The target was an RNA-binding S4 domain-containing protein from Cyanophyceae.

Target sequence: MTPQDNSEKILPKTVPDTSQDSSIKLDQFLKWAGAVQTGGEAKLLIQSGEVKVNGKMETRRGRKLLEGDRISVMGERFIVKLAELKSET

Starting nanobody, numbered sequentially rather than by an antibody scheme: QVQLVESGGGLVQAGGSLRLSCAASGSSISNYVIGWYRQAPGKQRELVAVIFSSGRTHYADSVEGRSTISSDNAKNTVYLQLSSLKPEDTAVYYCNAIADFAGDGDDGLDYWGQGTQVTVSS

Modelled complex:
Amino acid sequence: MTPQDNSEKILPKTVPDTSQDSSIKLDQFLKWAGAVQTGGEAKLLIQSGEVKVNGKMETRRGRKLLEGDRISVMGERFIVKLAELKSET
Amino acid sequence: QVQLVESGGGLVQAGGSLRLSCAASGSSISNYVIGWYRQAPGKQRELVAVIFSSGRTHYADSVEGRSTISSDNAKNTVYLQLSSLKPEDTAVYYCNAIADFAGDGDDGLDYWGQGTQVTVSS
Repeated sequence: MTPQDNSEKILPKTVPDTSQDSSIKLDQFLKWAGAVQTGGEAKLLIQSGEVKVNGKMETRRGRKLLEGDRISVMGERFIVKLAELKSET
Repeated sequence: QVQLVESGGGLVQAGGSLRLSCAASGSSISNYVIGWYRQAPGKQRELVAVIFSSGRTHYADSVEGRSTISSDNAKNTVYLQLSSLKPEDTAVYYCNAIADFAGDGDDGLDYWGQGTQVTVSS
């Protein structure tokens, strides 16, 4: 599946399931997606109101993200793609 | 563990410029993401600009094109250059340091200066 971003660059990011509940926290996602490099950077941007989830400002670092959530920060947009459980052998 | 002292505020006429300084001691600014915030009377504190430890920068929309954040690691100081100042920029300006670590803990490792007043007259 090829992402189709028109005038805005929505970058799908597939994250491995590092938790037992098949979700990822907002601050972890920003690091995984490469929007920030450290937890301090994520904390500052989230808590200062510079991050939106599904078009709404989110100030909680621990916001759990679901498949298909849209994240915007510093002019970039991301779509959350959770790791699939698969039986490929 | 880091102490922050802001300076450079004052009274300036609309259209003028100021350079604010955030001098750090006790630790290197290279270990922190540094943000400038401001708070006008009766308003919530809001982000103005941030400089990451990598040297990358980000600006809030309200000051885009009218401010520049920079760092001087040798002087352990972060600067905020404000230009084309408006009366609406009148506020106490604060610098903030957040430890630059990979963990996802929330222990409130925020460090704040005491602030410097900027007053812009019309």

All structures and changes in binding described here came from prediction, not from measurement.

The first mutant combined Gly35→Phe in CDR1 with Phe52→Glu in CDR2. In the starting design, which served as the template, Gly35 grazed the target's Leu44, while Phe52 rested against its Glu41, Leu45 and Met74. The mutant was predicted to bind far worse, and no reliable complex could be modelled. A carboxylate probably suited neither the nonpolar patch nor the neighbouring Glu41, although the added bulk at position 35 could also have been responsible.

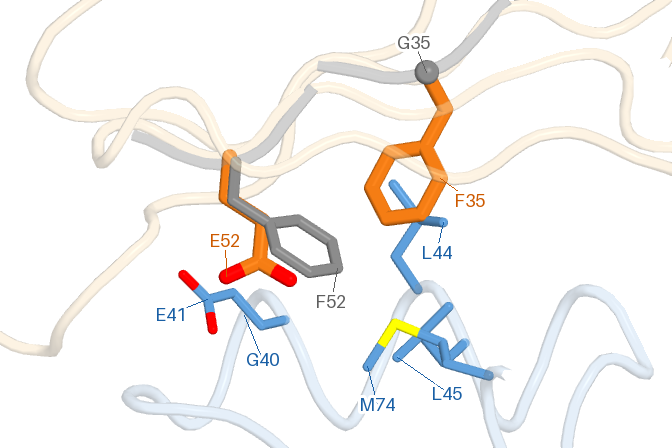
Phe52→Glu and Gly35→Phe overlaid on the template's pose near target Glu41, Leu44, Leu45 and Met74, with old side chains gray, new ones orange and target residues blue. Throughout, dashed lines are the polar contacts of just the one model drawn; the description keeps to bonds found in a majority of the models.

The second mutant carried Ile34→Phe, Phe52→Val, Phe101→Val and Asp104→Asn. Besides the packing of Phe52, these sites supplied a backbone hydrogen bond from Phe101 to target Gly39 and faint contacts from Ile34 to Leu44 and from Asp104 to Gln28 and Arg61. The predicted effect was strongly negative, and the binder's placement was uncertain. Valine may have been too short to cover the patch beneath Phe52, but no edit could be singled out.

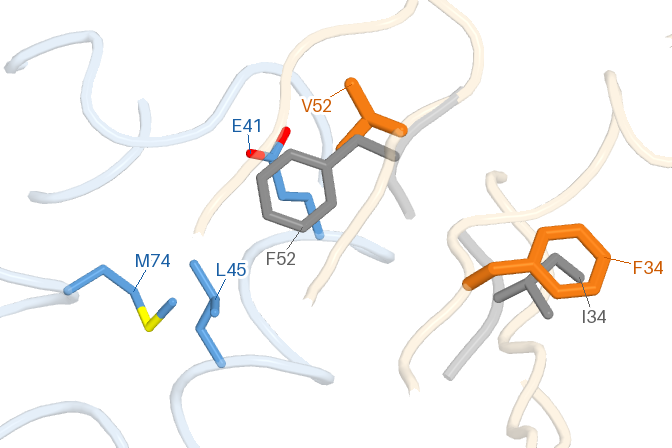
Phe52→Val and Ile34→Phe with target Glu41, Leu45 and Met74.

Gly35→Phe was next paired with Gly108→Arg in CDR3. Gly35 lay at the margin of target Leu44, and Gly108 had no consistent partner. This mutant was expected to be a much weaker binder and had no dependable pose. Phenylalanine may have crowded the interface, or arginine may have been repelled by the target's Lys43.

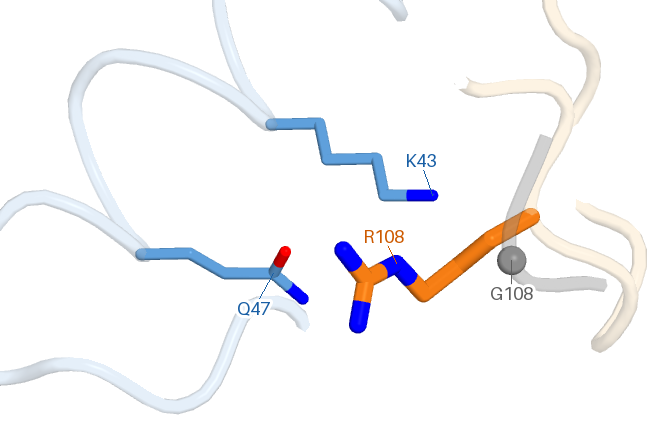
Gly108→Arg overlaid on the template's pose beside target Lys43 and Gln47.

Gly108→Tyr alone placed an aromatic ring at that same unengaged site. Binding was predicted to be far worse. Tyr108 packed against and hydrogen-bonded to target Lys43, and the binder's Asp100 gained contact with Gly40. However, binder Val33 lost its hold on Gly40 and Leu44, and Tyr37 no longer packed against Ser48. In this background, the ring seemed to be accommodated at the expense of existing packing.

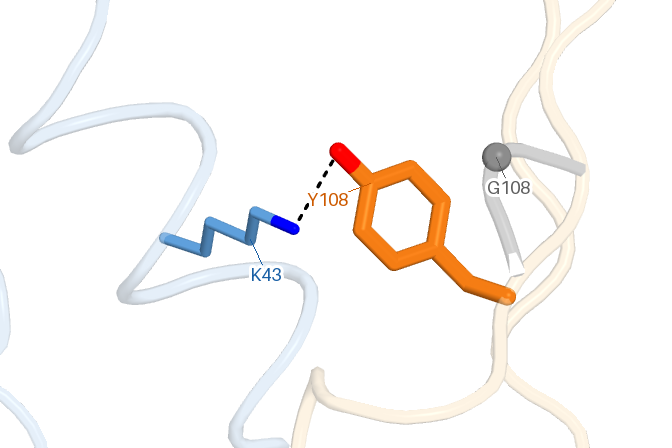
Gly108→Tyr beside target Lys43, with the template overlaid on the mutant's pose.

Another mutant joined Val50→Ala in CDR2 to Ile98→Lys in CDR3. Both original residues packed against target Leu44, and Ile98 also reached Gly40 and Lys43. The predicted effect was essentially neutral, and the template was retained. Ala50 still met Leu44, while Lys98 kept Lys43 and Leu44 but lost Gly40. The binder's Leu47 and His58 picked up Leu44 and Leu45, respectively, and its Tyr37 traded packing for a hydrogen bond to Ser48. Lysine's hydrocarbon stem probably stood in for isoleucine, with small adjustments making up the difference.

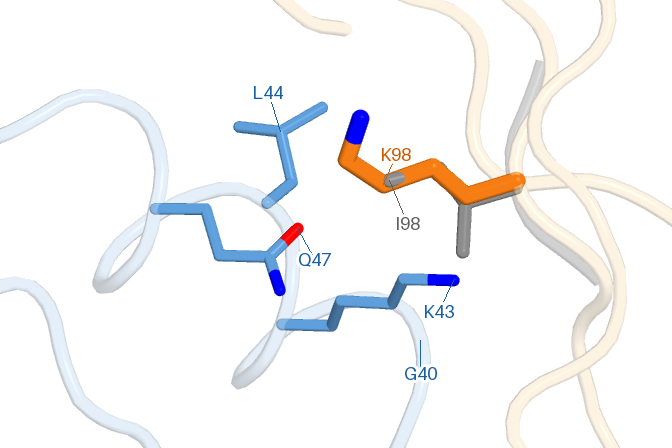
Ile98→Lys with target Gly40, Lys43, Leu44 and Gln47.

Asp100→Tyr altered a CDR3 residue that packed against and hydrogen-bonded to target Thr38 but sat close to the like charge of Glu41. The mutant was predicted to bind much worse, with no trustworthy docking. Whatever was gained by removing the charge, the ring was probably too bulky for this spot at the start of a target helix.

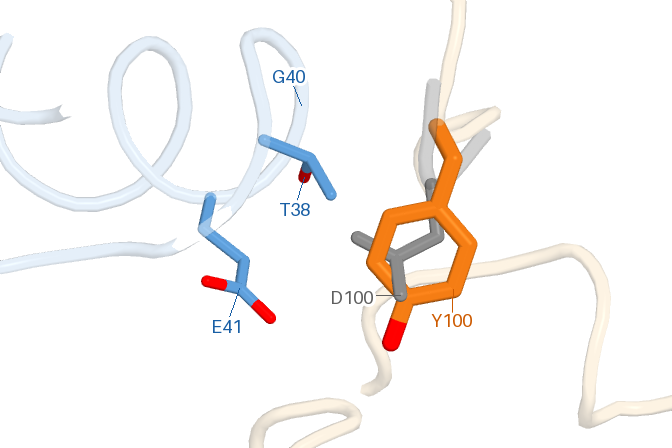
Asp100→Tyr with target Thr38, Gly40 and Glu41.

Ile34→Asp, Asp100→Leu, Gly105→Arg and Leu109→Tyr were then introduced together. Apart from Asp100, on target Thr38, the original residues were peripheral: Ile34 brushed Leu44, Gly105 brushed Arg61, and Leu109 brushed Lys43. The predicted effect was severely negative, and no convincing complex emerged. Position 34 usually points into a nanobody's core, where aspartate would be costly, and Arg105 may have faced repulsion from Arg61. The combination said little about any single edit.

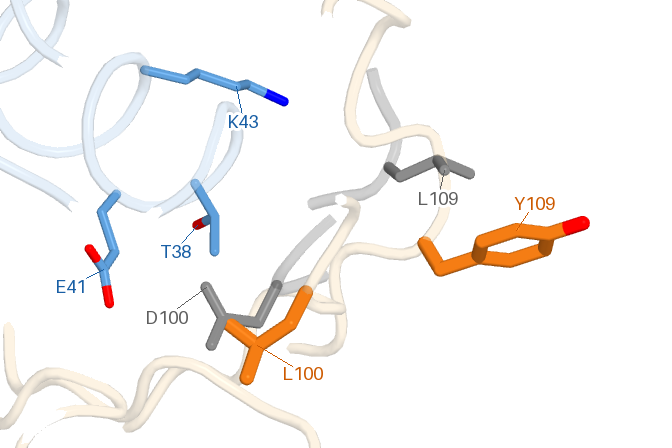
Asp100→Leu and Leu109→Tyr with target Thr38, Glu41 and Lys43.

The following mutant carried Val50→Ile and Gly105→Trp, enlarging one residue that sat on target Leu44 and another that scarcely reached Arg61. It was expected to be a far weaker binder, and its pose was unresolved. Isoleucine may have overfilled a close contact, or tryptophan may have disturbed a CDR3 conformation that relied on glycine.

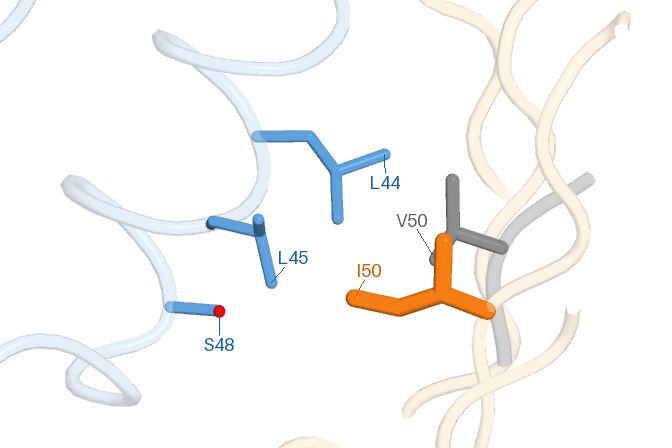
Val50→Ile with target Leu44, Leu45 and Ser48.

Asp100→Leu was also tested alone, replacing the carboxylate that bonded to target Thr38 near Glu41. This mutant was predicted to bind better and became the template. Leu100 packed against both residues and made hydrogen bonds through its backbone to Thr38 and the backbone of Gly40. Elsewhere in the binder, Ser53 gained hydrogen bonds to Glu41 and Phe101 settled against Thr38, although Val33 lost Gly40. Leucine probably relieved the charge repulsion while fitting where tyrosine had not. The earlier setback involving this edit therefore appeared to stem from its companions.

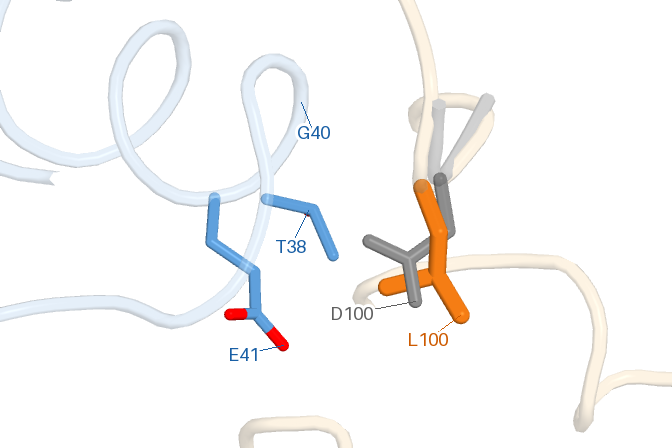
Asp100→Leu with target Thr38, Gly40 and Glu41.

On the Leu100 template, Ser54→Leu in CDR2 was combined with Gly103→Trp in CDR3. Ser54 had only fleeting contact with target Gln37 and Glu41, whereas the backbone of Gly103 hydrogen-bonded to Arg61. The mutant was expected to be a weaker binder. Leu54 packed against Gln37 and binder Val33 regained Gly40, but Trp103 hardly reached Arg61. The lost hydrogen bond, perhaps dependent on glycine's flexibility, may have outweighed the added packing.

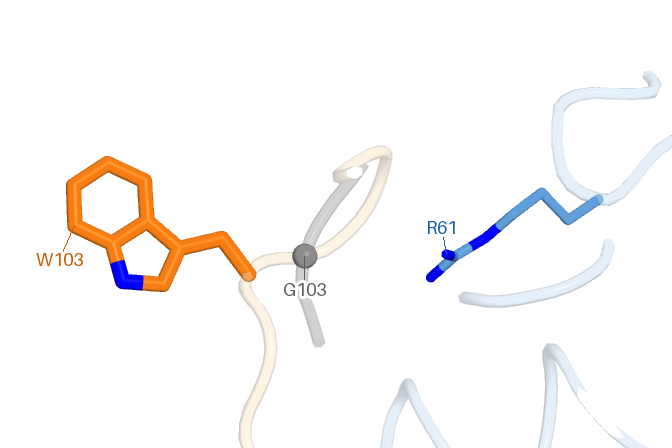
Gly103→Trp beside target Arg61.

Gly35→Ile added a branched side chain where the template only skimmed target Leu44. The predicted effect was strongly negative, and the binder could not be placed reliably. Taken with the mutants containing Phe35, this single edit suggested that there was little room for a large side chain here.

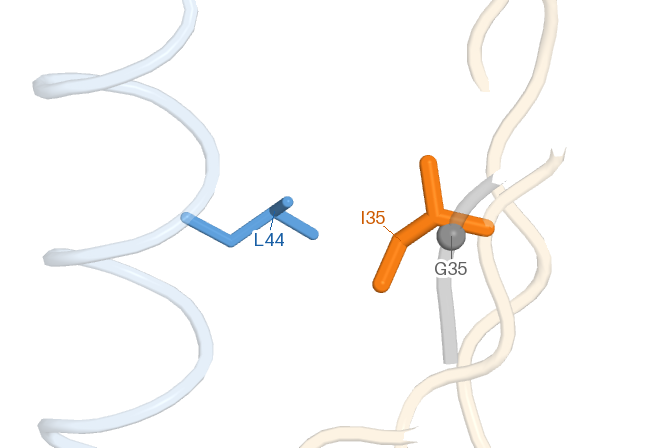
Gly35→Ile overlaid on the template's pose beside target Leu44.

Gly108→Tyr was then made on the Leu100 template, in which the glycine still lacked a regular target contact. The mutant was predicted to bind far worse, this time without a credible pose. Leucine at position 100 was evidently not enough to let the modelled interface accommodate the ring.

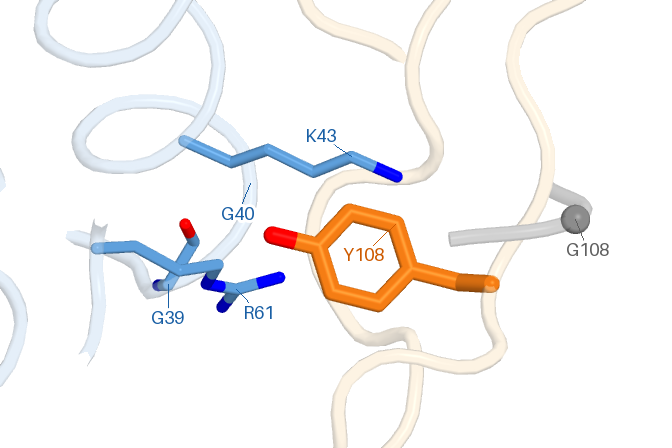
Gly108→Tyr overlaid on the template's pose near target Gly39, Gly40, Lys43 and Arg61.

The next mutant coupled Gly108→Tyr, at the same free position, with Ser53→Gly in CDR2. Ser53 had hydrogen-bonded to target Glu41 through both side chain and backbone. The pair was expected to give a stronger binder, and both edits entered the template. Gly53 kept the backbone bond, while Tyr108 lay against Gly39, Gly40 and Arg61 and hydrogen-bonded through its backbone to Lys43. An unfavourable approach of binder Asp104 to target Asp27 also disappeared. Only Gly53 distinguished this mutant from the preceding one, so removing the serine side chain may have let the binder settle with the ring on the flat surface offered by the target's glycines. Ser53→Gly was never tested alone.

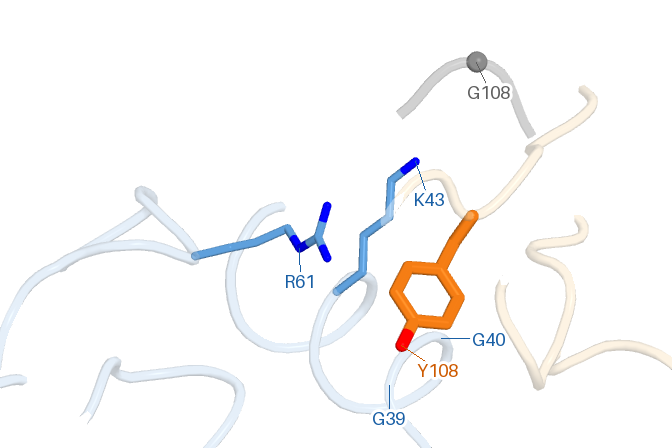
Gly108→Tyr with target Gly39, Gly40, Lys43 and Arg61, the previous template being overlaid on the mutant's pose.

Arg56→Ser and Ile98→Trp followed. In the updated template, Arg56 of CDR2 leaned on target Met74, and Ile98 fitted against Gly40, Lys43 and Leu44. Predicted binding was much worse, and no well-defined complex was obtained. A rigid indole was probably harder to fit against the helix than isoleucine or lysine, though shortening Arg56 may have contributed.

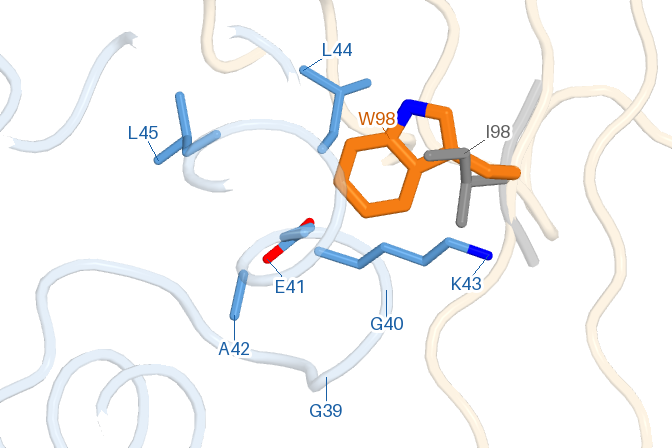
Ile98→Trp overlaid on the template's pose along target residues Gly39 to Leu45.

Val33→Leu and Leu100→Tyr changed residues that both packed against target Glu41. Val33 also met Leu44, while Leu100 engaged Thr38 and Gly40. The mutant was expected to be a far weaker binder and lacked a reliable pose. This agreed with the earlier suggestion that tyrosine was too large for position 100, although Leu33 could have added to the crowding.

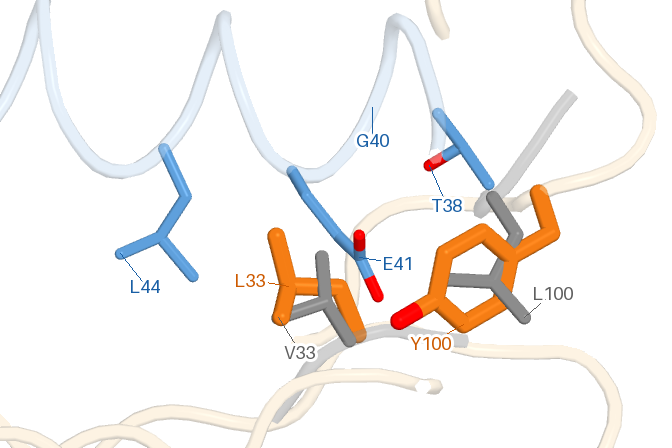
Leu100→Tyr and Val33→Leu overlaid on the template's pose near target Thr38, Gly40, Glu41 and Leu44.

A further mutant comprised Val50→Met, Ser54→Thr, His58→Tyr and Tyr108→Trp. Val50 sat on target Leu44, Ser54 skirted Gln37 and Glu41, and His58 hydrogen-bonded to Glu50 while packing against it and Met74. Tyr108 covered Gly39, Gly40 and Arg61 and bonded to Lys43. The predicted effect was heavily negative, leaving the binder's position in doubt. Every edit added bulk, so crowding was plausible, but it could not be traced to one site.

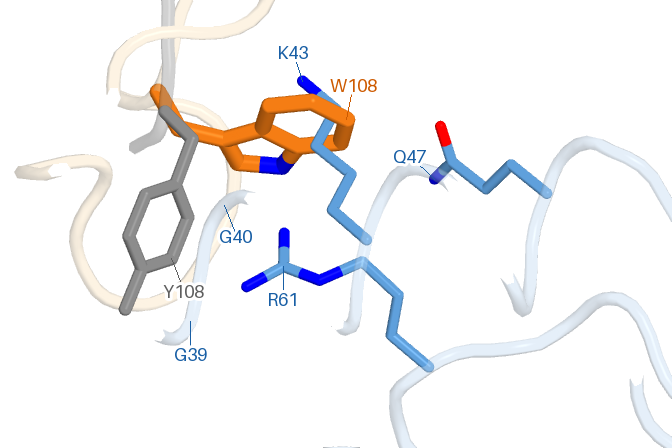
Tyr108→Trp overlaid on the template's pose near target Gly39, Gly40, Lys43, Gln47 and Arg61.

Tyr32→Asn and Ile34→Val in CDR1 were combined with Phe101→Tyr and Leu109→Pro in CDR3. Phe101 packed against target Thr38 and Ile34 grazed Leu44, while Tyr32 and Leu109 had no persistent partners. The mutant was predicted to bind better, and all its edits were kept. Tyr101 still rested on Thr38, Val34 remained marginal, and Asn32 and Pro109 stayed unengaged, so the contacts did not explain the gain. An effect on loop shape, such as stiffening by proline, was possible but untested.

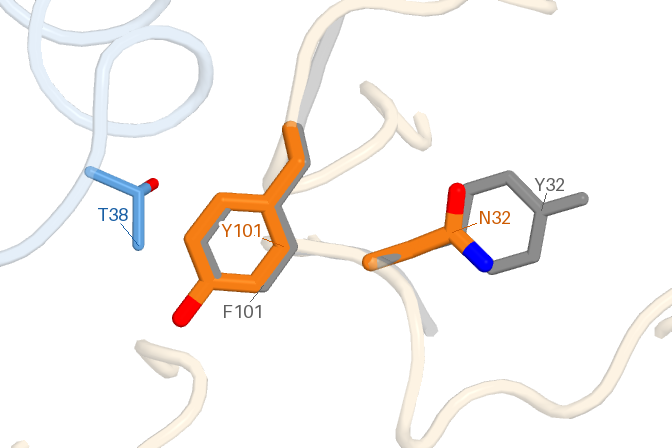
Phe101→Tyr and Tyr32→Asn with target Thr38.

This mutant was the best design overall, carrying Tyr32→Asn, Ile34→Val, Ser53→Gly, Asp100→Leu, Phe101→Tyr, Gly108→Tyr and Leu109→Pro. Its interface was modelled with confidence, and it was expected to be a far stronger binder than the starting nanobody.

Final sequence: QVQLVESGGGLVQAGGSLRLSCAASGSSISNNVVGWYRQAPGKQRELVAVIFGSGRTHYADSVEGRSTISSDNAKNTVYLQLSSLKPEDTAVYYCNAIALYAGDGDDYPDYWGQGTQVTVSS

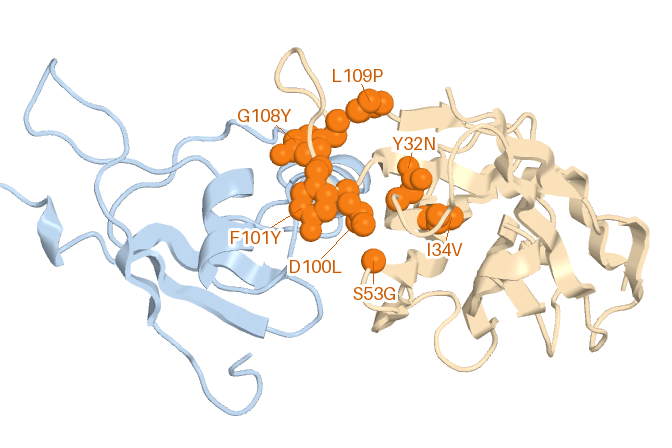
The whole final complex, with the target pale blue, the binder pale orange and side chains that differ from the start shown as orange spheres.

Taken together, the predictions favoured a close, largely nonpolar fit along the target helix running from Gly39 to Ser48. Compact aliphatic residues at binder positions 33, 50 and 98 covered Leu44, with Ala50 and Lys98 tolerated as a pair. The ring of Phe52 lay over Glu41, Leu45 and Met74, and framework residues Tyr37 and Leu47 met Ser48. At the start of the helix, the predictions preferred leucine to aspartate or tyrosine at position 100, beside an aromatic residue at 101 on Thr38. Tyrosine at 108 suited the surface of Gly39 and Gly40, but only in designs that also had glycine at 53.

Polar contacts framed this core in the final model. The binder's Asp107 and Asp110 formed salt bridges with Lys43, His58 hydrogen-bonded to Glu50, Arg56 bonded to the backbone of Ala35, and the backbone of Gly53 bonded to Glu41. The predictions argued against acidic side chains near the target's Glu41, bulk at binder position 35 and a large ring at 100. Less certainly, since those edits came in combinations, they favoured keeping Phe52 and the CDR3 glycines at 103 and 105, and not enlarging positions 33, 50 or 98.